Side-chain swaps in a minibinder against a fungal lipocalin-domain protein

Target, a lipocalin/cytosolic fatty-acid binding domain-containing protein from leotiomyceta: MLTSTLLLLGASLGSVVASPLRRRQAPSQTPVVTDATYDGQCYYPKPDEDDFELDEYVGRWYQVAGTVAPFTAGCKCIFAEYSLNANGTVRVFNGCELDGQEITIEGTATAVNEDLGYGEDGVFRVQFPGQPEPECPGPNYIVQDIEQDDDDDDDDDDDDDDSNDGNFAIVQASNFSTLFLLSRQQNPPSSQIDAWLERARLLGTNMTDVIRIDQTNCQFT

Starting minibinder, 89 residues: EDLSLRQIPDNVWIARLPLPDGVLVVFAFLFGGLVFALVRRAPPGDSSSDDRPTFEIYSYDFDEDDFRTEEEIERFLREALEELREEFA

Here is the predicted structure of the unmutated complex.
């Protein structure tokens, strides 16, 4: 670990212990009805290979629901921005608002080689400098389902009933441990969020720890 | 004197660490035996009109069994943050 773990300090349980971290749930949370790839160590959601295109995926997404993550606990107005690096990797620029301040971090997503059997498209390993290496050897960022308006089936752009064509993505981590429900709209209709959360549940997400993310009164977005 | 440290909800701590030519702004998140410190350097006066702050991530081992009170956690964090400040000084 190049960002040296500087100290193991002795001798107590703090308030952090009153909420013991959720243990890694390797295979005890095996999806009952959900397709998954198993690499001998971890389970991986199947990607949505038909509808994912990286050059359409870039840009700003807002997280409207999901599992609490270490760097966004207590945050509001959570967003991700994706762009292509010159070397073929993806720049990941994540941000949120916490205590009236904008917090941003930057990392890199690398497409996982399709020959490894994790999927052809929408399957990435995301890394942030300073973050511990993930325990699972495969991808940690899998686009399980996505709909984007760029596939506009109606030539007539005044269609009032295409609300479920709204721009959402269901992103899930290895072992189905972390949901990110992403939307191009910062405040999509609540009924659309509900419908997409049901899709996520049917795709194997444990909904127990899934929360709505506050996207209101945002100072920086 | 030098550093300030306060807790906000959800096991998050906010710190400001004075430097000779600025201040470190730190958000520390406690998860699963780890402390994740998101750190940026800000200039004196903190005039950040148009800056999109980008934080660097530092990780520290945190044995939940070794710290039983918020006072003990705060003491641990102050020590870890002083070591972090020395890396930037």
């Amino acid at each position: 670990m190049l960002t040296s773990t500087l100290l193991l300090l002795g001798a107590s349980l703090g308030s952090v212990v009153a909420s013991p971290l959720r243990r890694r749930q390797a295979p005890s949370q095996t999806p009952v009805v959900t397709d998954a790839t198993y690499d001998g160590q971890c389970y991986y959601p199947k990607p949505d290979e038909d509808d994912f295109e990286l050059d359409e995926y870039v840009g700003r997404w807002y997280q409207v629901a999901g599992t609490v993550a270490p760097f966004t606990a207590g945050c509001k107005c959570i967003f991700a921005e994706y762009s292509l690096n010159a070397n073929g990797t993806v720049r990941v620029f994540n941000g949120c608002e916490l205590d009236g301040q904008e917090i941003t971090i930057e990392g890199t997503a690398t497409a996982v080689n399709e020959d490894l059997g994790y999927g052809e498209d929408g399957v990435f390993r995301v890394q942030f400098p300073g973050q511990p290496e993930p325990e699972c050897p495969g991808p940690n960022y899998i686009v399980q389902d996505i709909e984007q308006d760029d596939d506009d089936d109606d030539d007539d752009d005044d269609d009032d009933d295409d609300s479920n064509d709204g721009n959402f993505a269901i992103v899930q981590a290895s072992n189905f441990s972390t949901l990110f429900l992403l939307s191009r709209q910062q405040n999509p209709p609540s009924s659309q969020i509900d419908a997409w959360l049901e899709r996520a549940r049917l795709l194997g997400t444990n909904m127990t720890d899934v929360i709505r993310i506050d996207q209101t009164n945002c100072q920086f977005t | 004197e030098d550093l300030s440290l306060r807790q906000i909800p959800d096991n998050v701590w906010i710190a400001r660490l004075p430097l000779p030519d600025g201040v470190l702004v730190v958000f520390a998140f406690l998860f699963g035996g780890l402390v994740f410190a998101l750190v940026r350097r800000a200039p004196p006066g903190d005039s950040s009109s148009d800056d999109r702050p980008t934080f660097e991530i530092y990780s520290y081992d945190f044995d939940e069994d070794d710290f039983r009170t918020e006072e003990e956690i705060e003491r641990f964090l102050r020590e870890a943050l002083e070591e972090l400040r020395e890396e930037f000084a």

The site combined target strands carrying F93, L98 and Q101 to E106 with loops around P70 and F71, at D99, and from F128 to P132. The starting binder covered it with hydrophobic strand residues, including F27, F29, F31, F36, L38 and I57. Binder F55 paired its backbone with target T104, while binder R6 and R52 formed salt bridges with target D99 and E102, respectively. All structures were predicted, and every binding outcome was computed from them rather than measured.

Variant 1. F36Y/D50N was predicted to improve binding over the starting design. Binder Y36 kept the phenylalanine's contacts with target P70 and F71 and also reached P132 as the pose shifted. Binder position 50 had no steady contact before or after. Bridging the two target loops may have helped, although the swaps were not tested separately. Both were carried forward in what became the current lead.

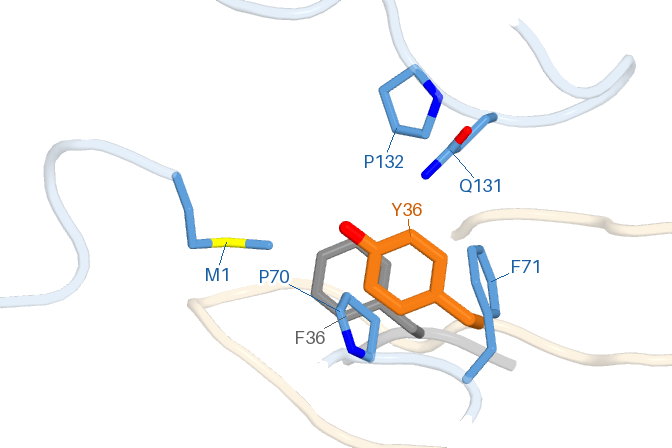
F36Y near target P70, F71, Q131 and P132, with the old side chain gray, the new one orange and target residues blue. The close-ups each come from a single predicted structure, whose polar contacts are dashed; the text goes by what most predictions agree on, which may be fewer bonds.

Variant 2. With R52Q/P53V, predicted binding was greatly reduced. Binder R52 had rested against target F93 and formed a salt bridge with E102, despite the like charge of target R60 nearby. Q52 made no lasting contact, whereas binder V53 retained the backbone hydrogen bond to target T104. The pose moved, and losing the arginine's contacts was a plausible cause of the drop.

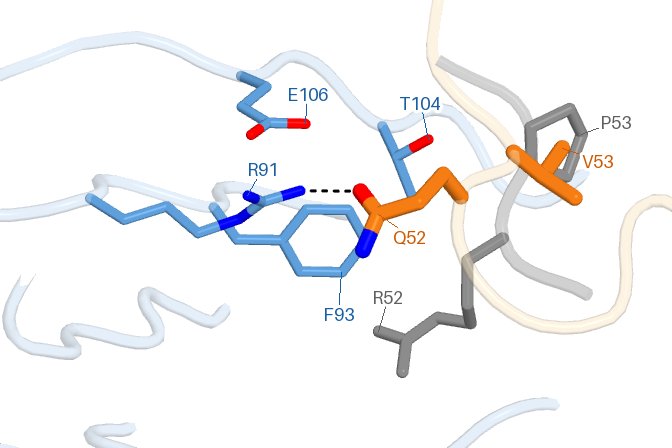
R52Q/P53V near target R91, F93, T104 and E106, with the old binder overlaid on the new pose.

Variant 3. R6E/L38R was expected to be a far weaker binder, and it could not be placed reliably on the target. Binder R6 had paired with target D99, and binder L38 had lain against target F71 and I105. Facing an aspartate with glutamate and putting a charge into a hydrophobic patch could each have been costly.

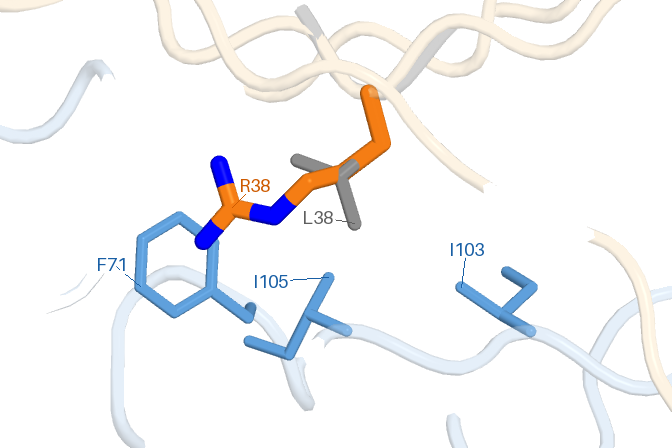
L38R overlaid on the lead's pose, near target F71, I103 and I105.

Variant 4. F29Y/F31Y was predicted to be strongly deleterious. In the current lead, binder F29 touched target P70, F71, A73 and L98, and binder F31 touched target M1, A69 and P70. No dependable complex emerged for the variant. One or both added hydroxyls may have lacked a hydrogen-bond partner on this nonpolar surface.

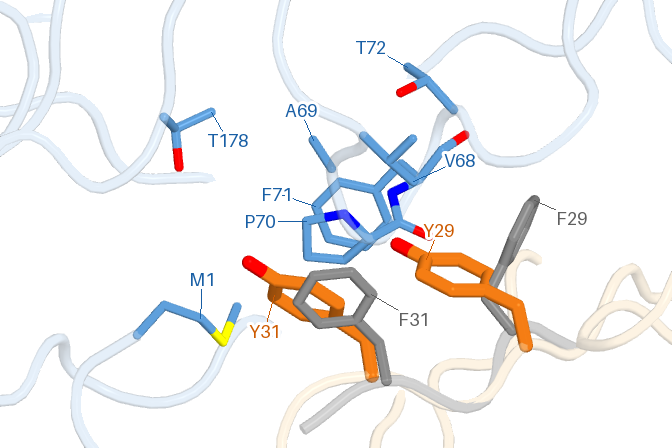
F29Y/F31Y overlaid on the lead's pose, near target M1, A69, P70 and F71.

Variant 5. F27W/F29M was expected to reduce affinity sharply. Binder W27 kept the contacts with target L98, Q101 and I103, but binder M29 only grazed target P70 and F71. The pose shifted, and binder L38 lost target I105. A flexible methionine probably replaced the flat ring poorly, though the bulkier tryptophan could also have displaced the binder.

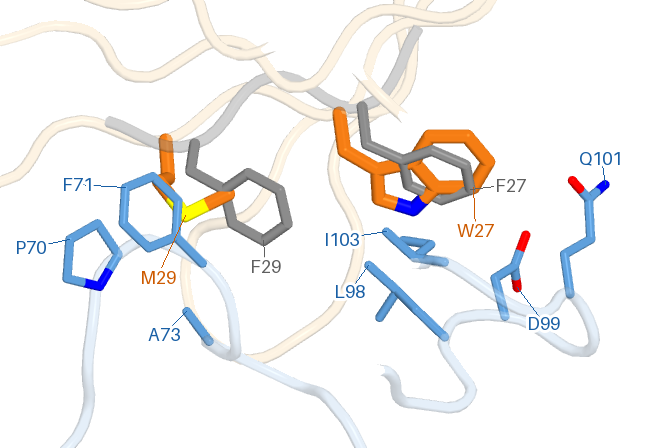
F27W/F29M beside target P70, F71, L98, Q101 and I103.

Variant 6. Predicted binding was improved by P9H/L34Y. Binder H9 settled against target G74, where proline had made no steady contact, and binder Y34 packed against target P132, which leucine had only brushed. Binder D10 lost target A73 and G74, and binder I8 took over from I14 against target D99. Either new ring may have helped by covering more of the target's loops. Both swaps joined the current lead.

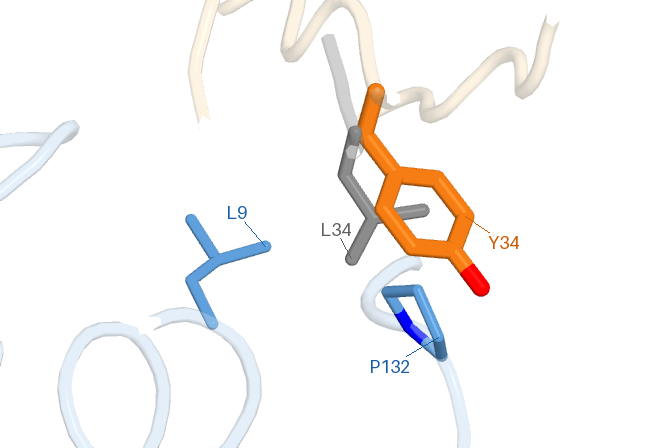
L34Y beside target L9 and P132.

Variant 7. F29H/D51T was predicted to impair binding severely, and no reliable pose was found. Binder D51 had no steady partner, while binder F29 had sat against target P70, F71 and L98. The smaller, more polar histidine ring was probably a poor match for that patch.

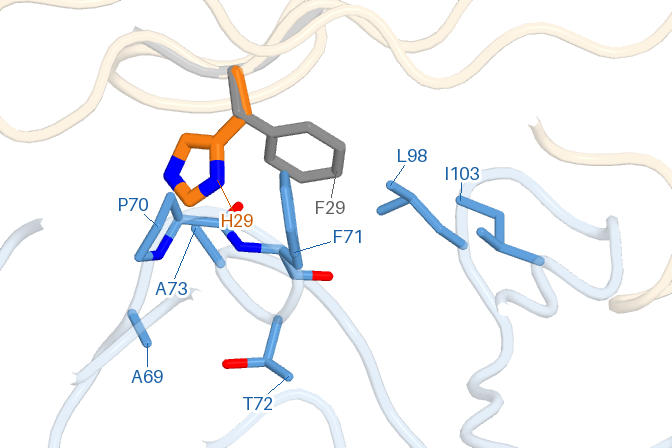
F29H overlaid on the lead's pose, near target P70, F71, L98 and I103.

Variant 8. P53G/E83R left predicted binding essentially unchanged. Binder P53 had no steady contact in the current lead, and G53 gained a backbone hydrogen bond to target T104. Binder position 83, on a helix, engaged the target with neither charge. The extra bond brought no evident benefit, and the swaps were not kept.

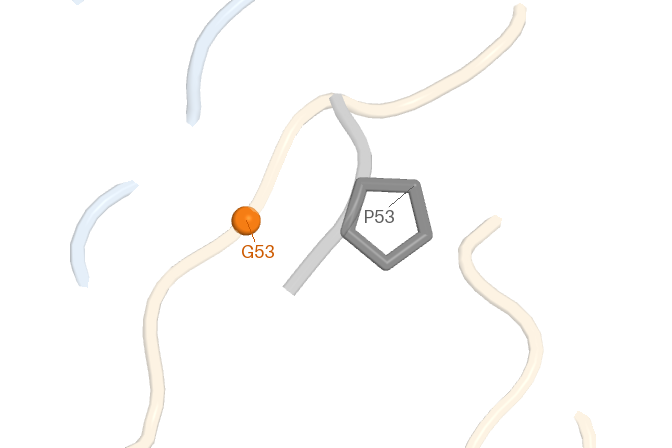
P53G with the old binder overlaid on the new pose and no target residue close enough to draw.

Variant 9. D51T/P53G was predicted to be neutral. In a shifted pose, these previously unengaged binder positions both formed hydrogen bonds: T51 with target Q101 and the E102 backbone, and G53 with the backbones of target E102 and T104. The contacts did not explain the lack of gain, although ordering a more flexible loop may have offset them. The current lead stayed.

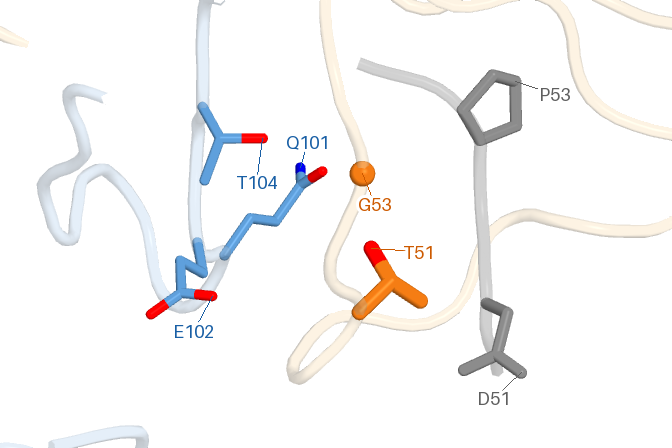
D51T/P53G near target Q101, E102 and T104, with the old binder overlaid on the new pose.

Variant 10. With D51T/F55Y, predicted binding was again about unchanged. Like the phenylalanine, binder Y55 lay against target I103 and paired its backbone with T104, while binder T51 found no steady partner. Neither swap was kept. The tolerance of D51T in two pairings suggested that F29H had been the liability in variant 7.

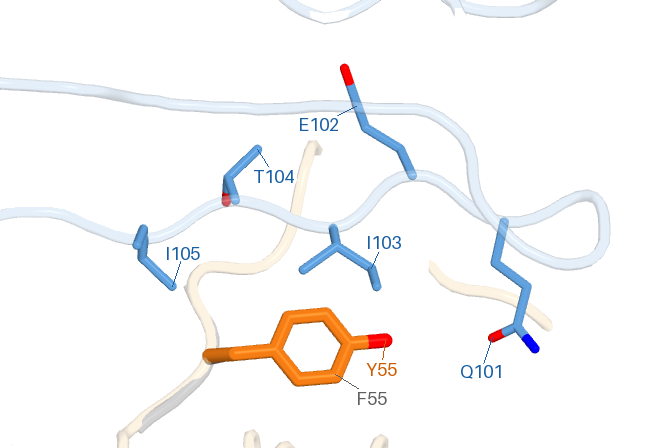
F55Y near target Q101 to I105, with the old binder overlaid on the new pose.

Variant 11. P53G/T54K was expected to have little effect on affinity. Binder T54 had touched target F93 and T104, and K54 instead formed a salt bridge with target E106. Binder G53 paired with the target T104 backbone in the shifted pose. The new contacts seemed roughly to balance those lost, and the current lead was retained.

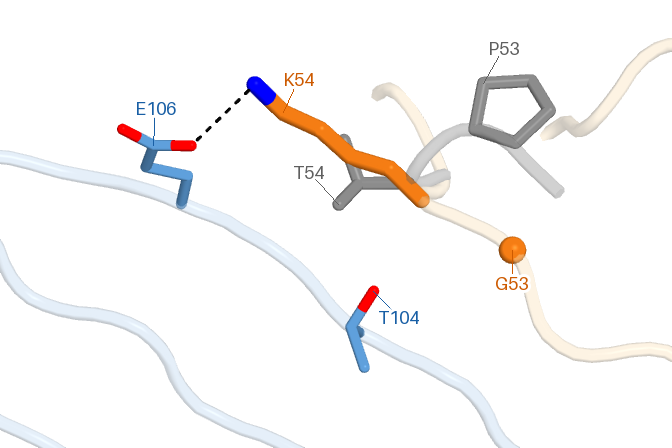
P53G/T54K near target T104 and E106, with the old binder overlaid on the new pose.

Variant 12. L38S/I57L greatly reduced predicted binding and gave no trustworthy pose. Binder L38 and I57 had shared target F71 and I105, with I57 also reaching target F128 and G130. Small, polar serine probably left this patch underfilled, and leucine's different branching may have added to the mismatch.

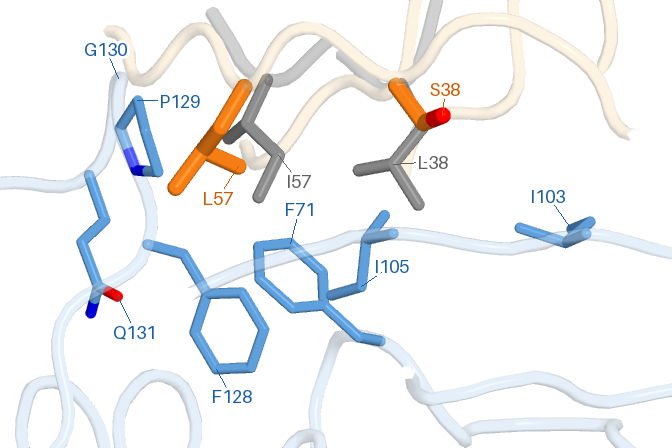
L38S/I57L overlaid on the lead's pose, near target F71, I105, F128 and G130.

Variant 13. H9N/Y36W was expected to be a weaker binder. Binder N9 only skimmed target A73, G74 and L98, giving up histidine's firmer contact with G74. Binder W36 kept target P70, F71 and P132 and added Q131, but the pose moved and binder S59 lost its hydrogen bond to the target G130 backbone. Either loss could have outweighed the added packing.

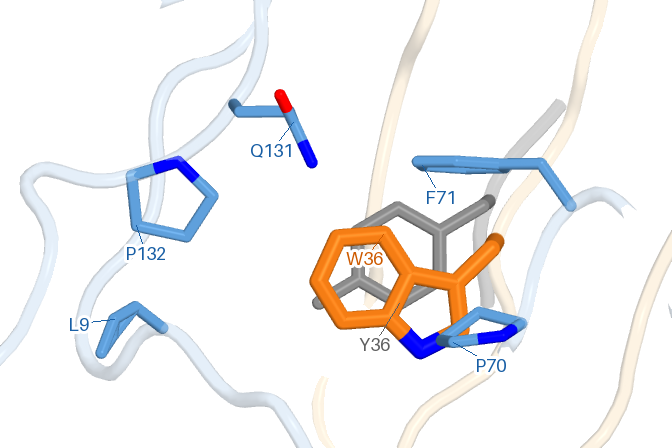
Y36W beside target P70, F71, Q131 and P132.

Variant 14. Y36L/T54S was predicted to be deleterious. Binder L36 lost target P70 and F71 and scarcely reached P132, while binder S54 made only glancing contact with target T104 to E106. Binder I57 also came away from target F71 as the pose shifted. Leucine seemed too short to span the two loops, though its effect was not separated from the serine's.

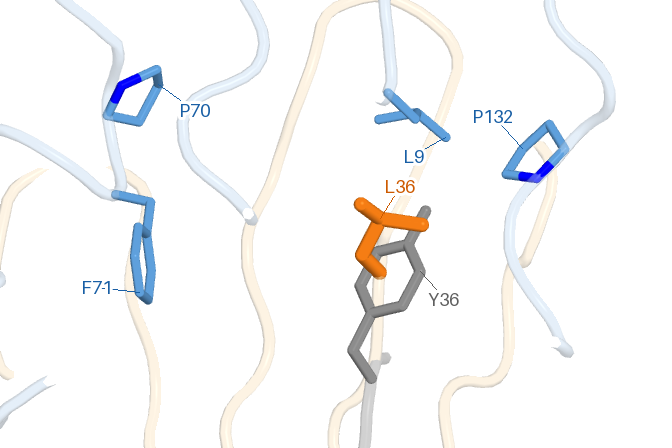
Y36L beside target P70, F71 and P132.

Variant 15. For R6Y/F29I, predicted binding was sharply reduced and the binder's placement was uncertain. The swaps removed both the charge that had paired with target D99 and the ring that had covered target P70, F71 and L98. Either could have mattered, so hydrophobicity alone might not suffice at binder position 29.

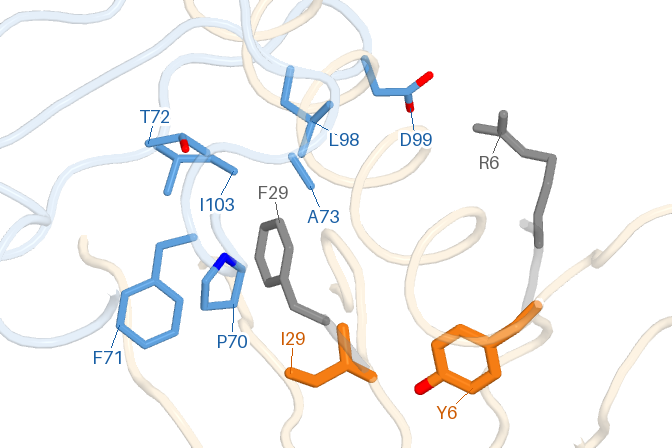
R6Y/F29I overlaid on the lead's pose, near target P70, F71, L98 and D99.

Variant 16. I14R/L38D was predicted to impair binding heavily, with no credible complex. Binder I14 had lightly touched target D99 and Q101, so arginine there might have found an acidic partner. Any such benefit was probably outweighed by placing a carboxylate where binder L38 had met target F71 and I105.

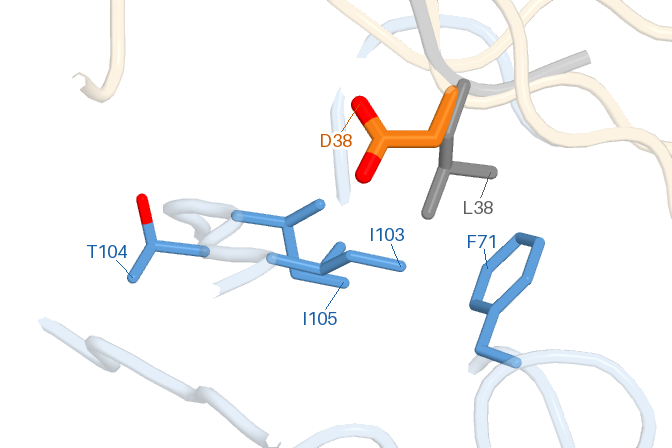
L38D overlaid on the lead's pose, near target F71, I103, T104 and I105.

Variant 17. F31V/L38Y was expected to be a much weaker binder and had no well-defined pose. Valine may have fallen short of target P70, which binder F31 had touched. Tyrosine may have crowded the space that binder L38 had filled beside target F71 and I105.

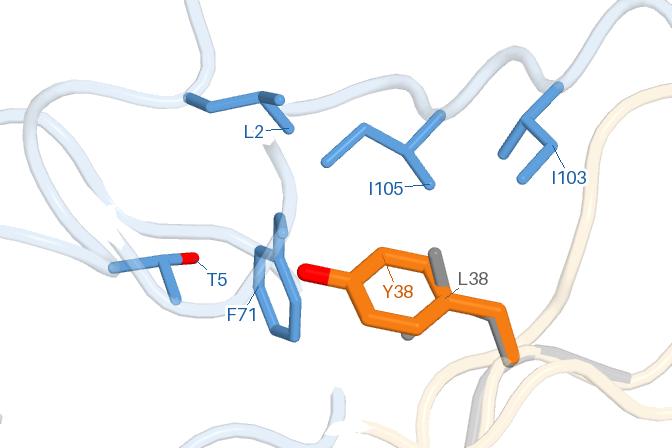
L38Y overlaid on the lead's pose, near target F71, I103 and I105.

The best design overall was variant 6, which carried P9H/L34Y/F36Y/D50N, had a confidently modelled interface and was predicted to bind better than the start: EDLSLRQIHDNVWIARLPLPDGVLVVFAFLFGGYVYALVRRAPPGDSSSNDRPTFEIYSYDFDEDDFRTEEEIERFLREALEELREEFA

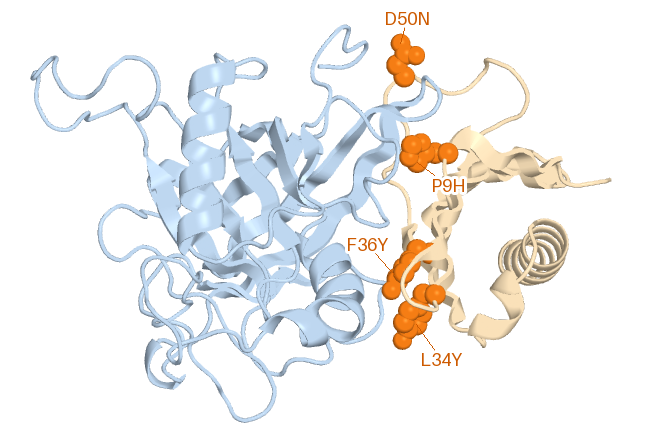
The final complex, with the target pale blue, the binder pale orange and the P9H/L34Y/F36Y/D50N side chains as orange spheres.

The predictions favored a closely fitted hydrophobic binder face over target P70, F71, L98, I103 and I105. On the binder, that meant phenylalanines at 27, 29 and 31 and the aliphatic L38 and I57. Both improvements added rings facing the target's loops: binder Y36 spanning target P70, F71 and P132, then binder Y34 on target P132 with binder H9 on target G74. Around this face, the favored design kept binder R6 paired with target D99, and hydrogen bonds from binder R40, the F55 backbone and S59 to target Q101, T104 and G130, respectively.

Every variant that changed binder F29 or L38 was predicted to bind far more weakly, whether it introduced charge, polarity or a different shape. Variants that removed binder R6 or R52, or put tryptophan or leucine at 36, were also disfavored, and extra polar contacts from binder positions 51 to 54 brought no predicted gain. Because all swaps came in pairs, these preferences at individual positions remained inferences.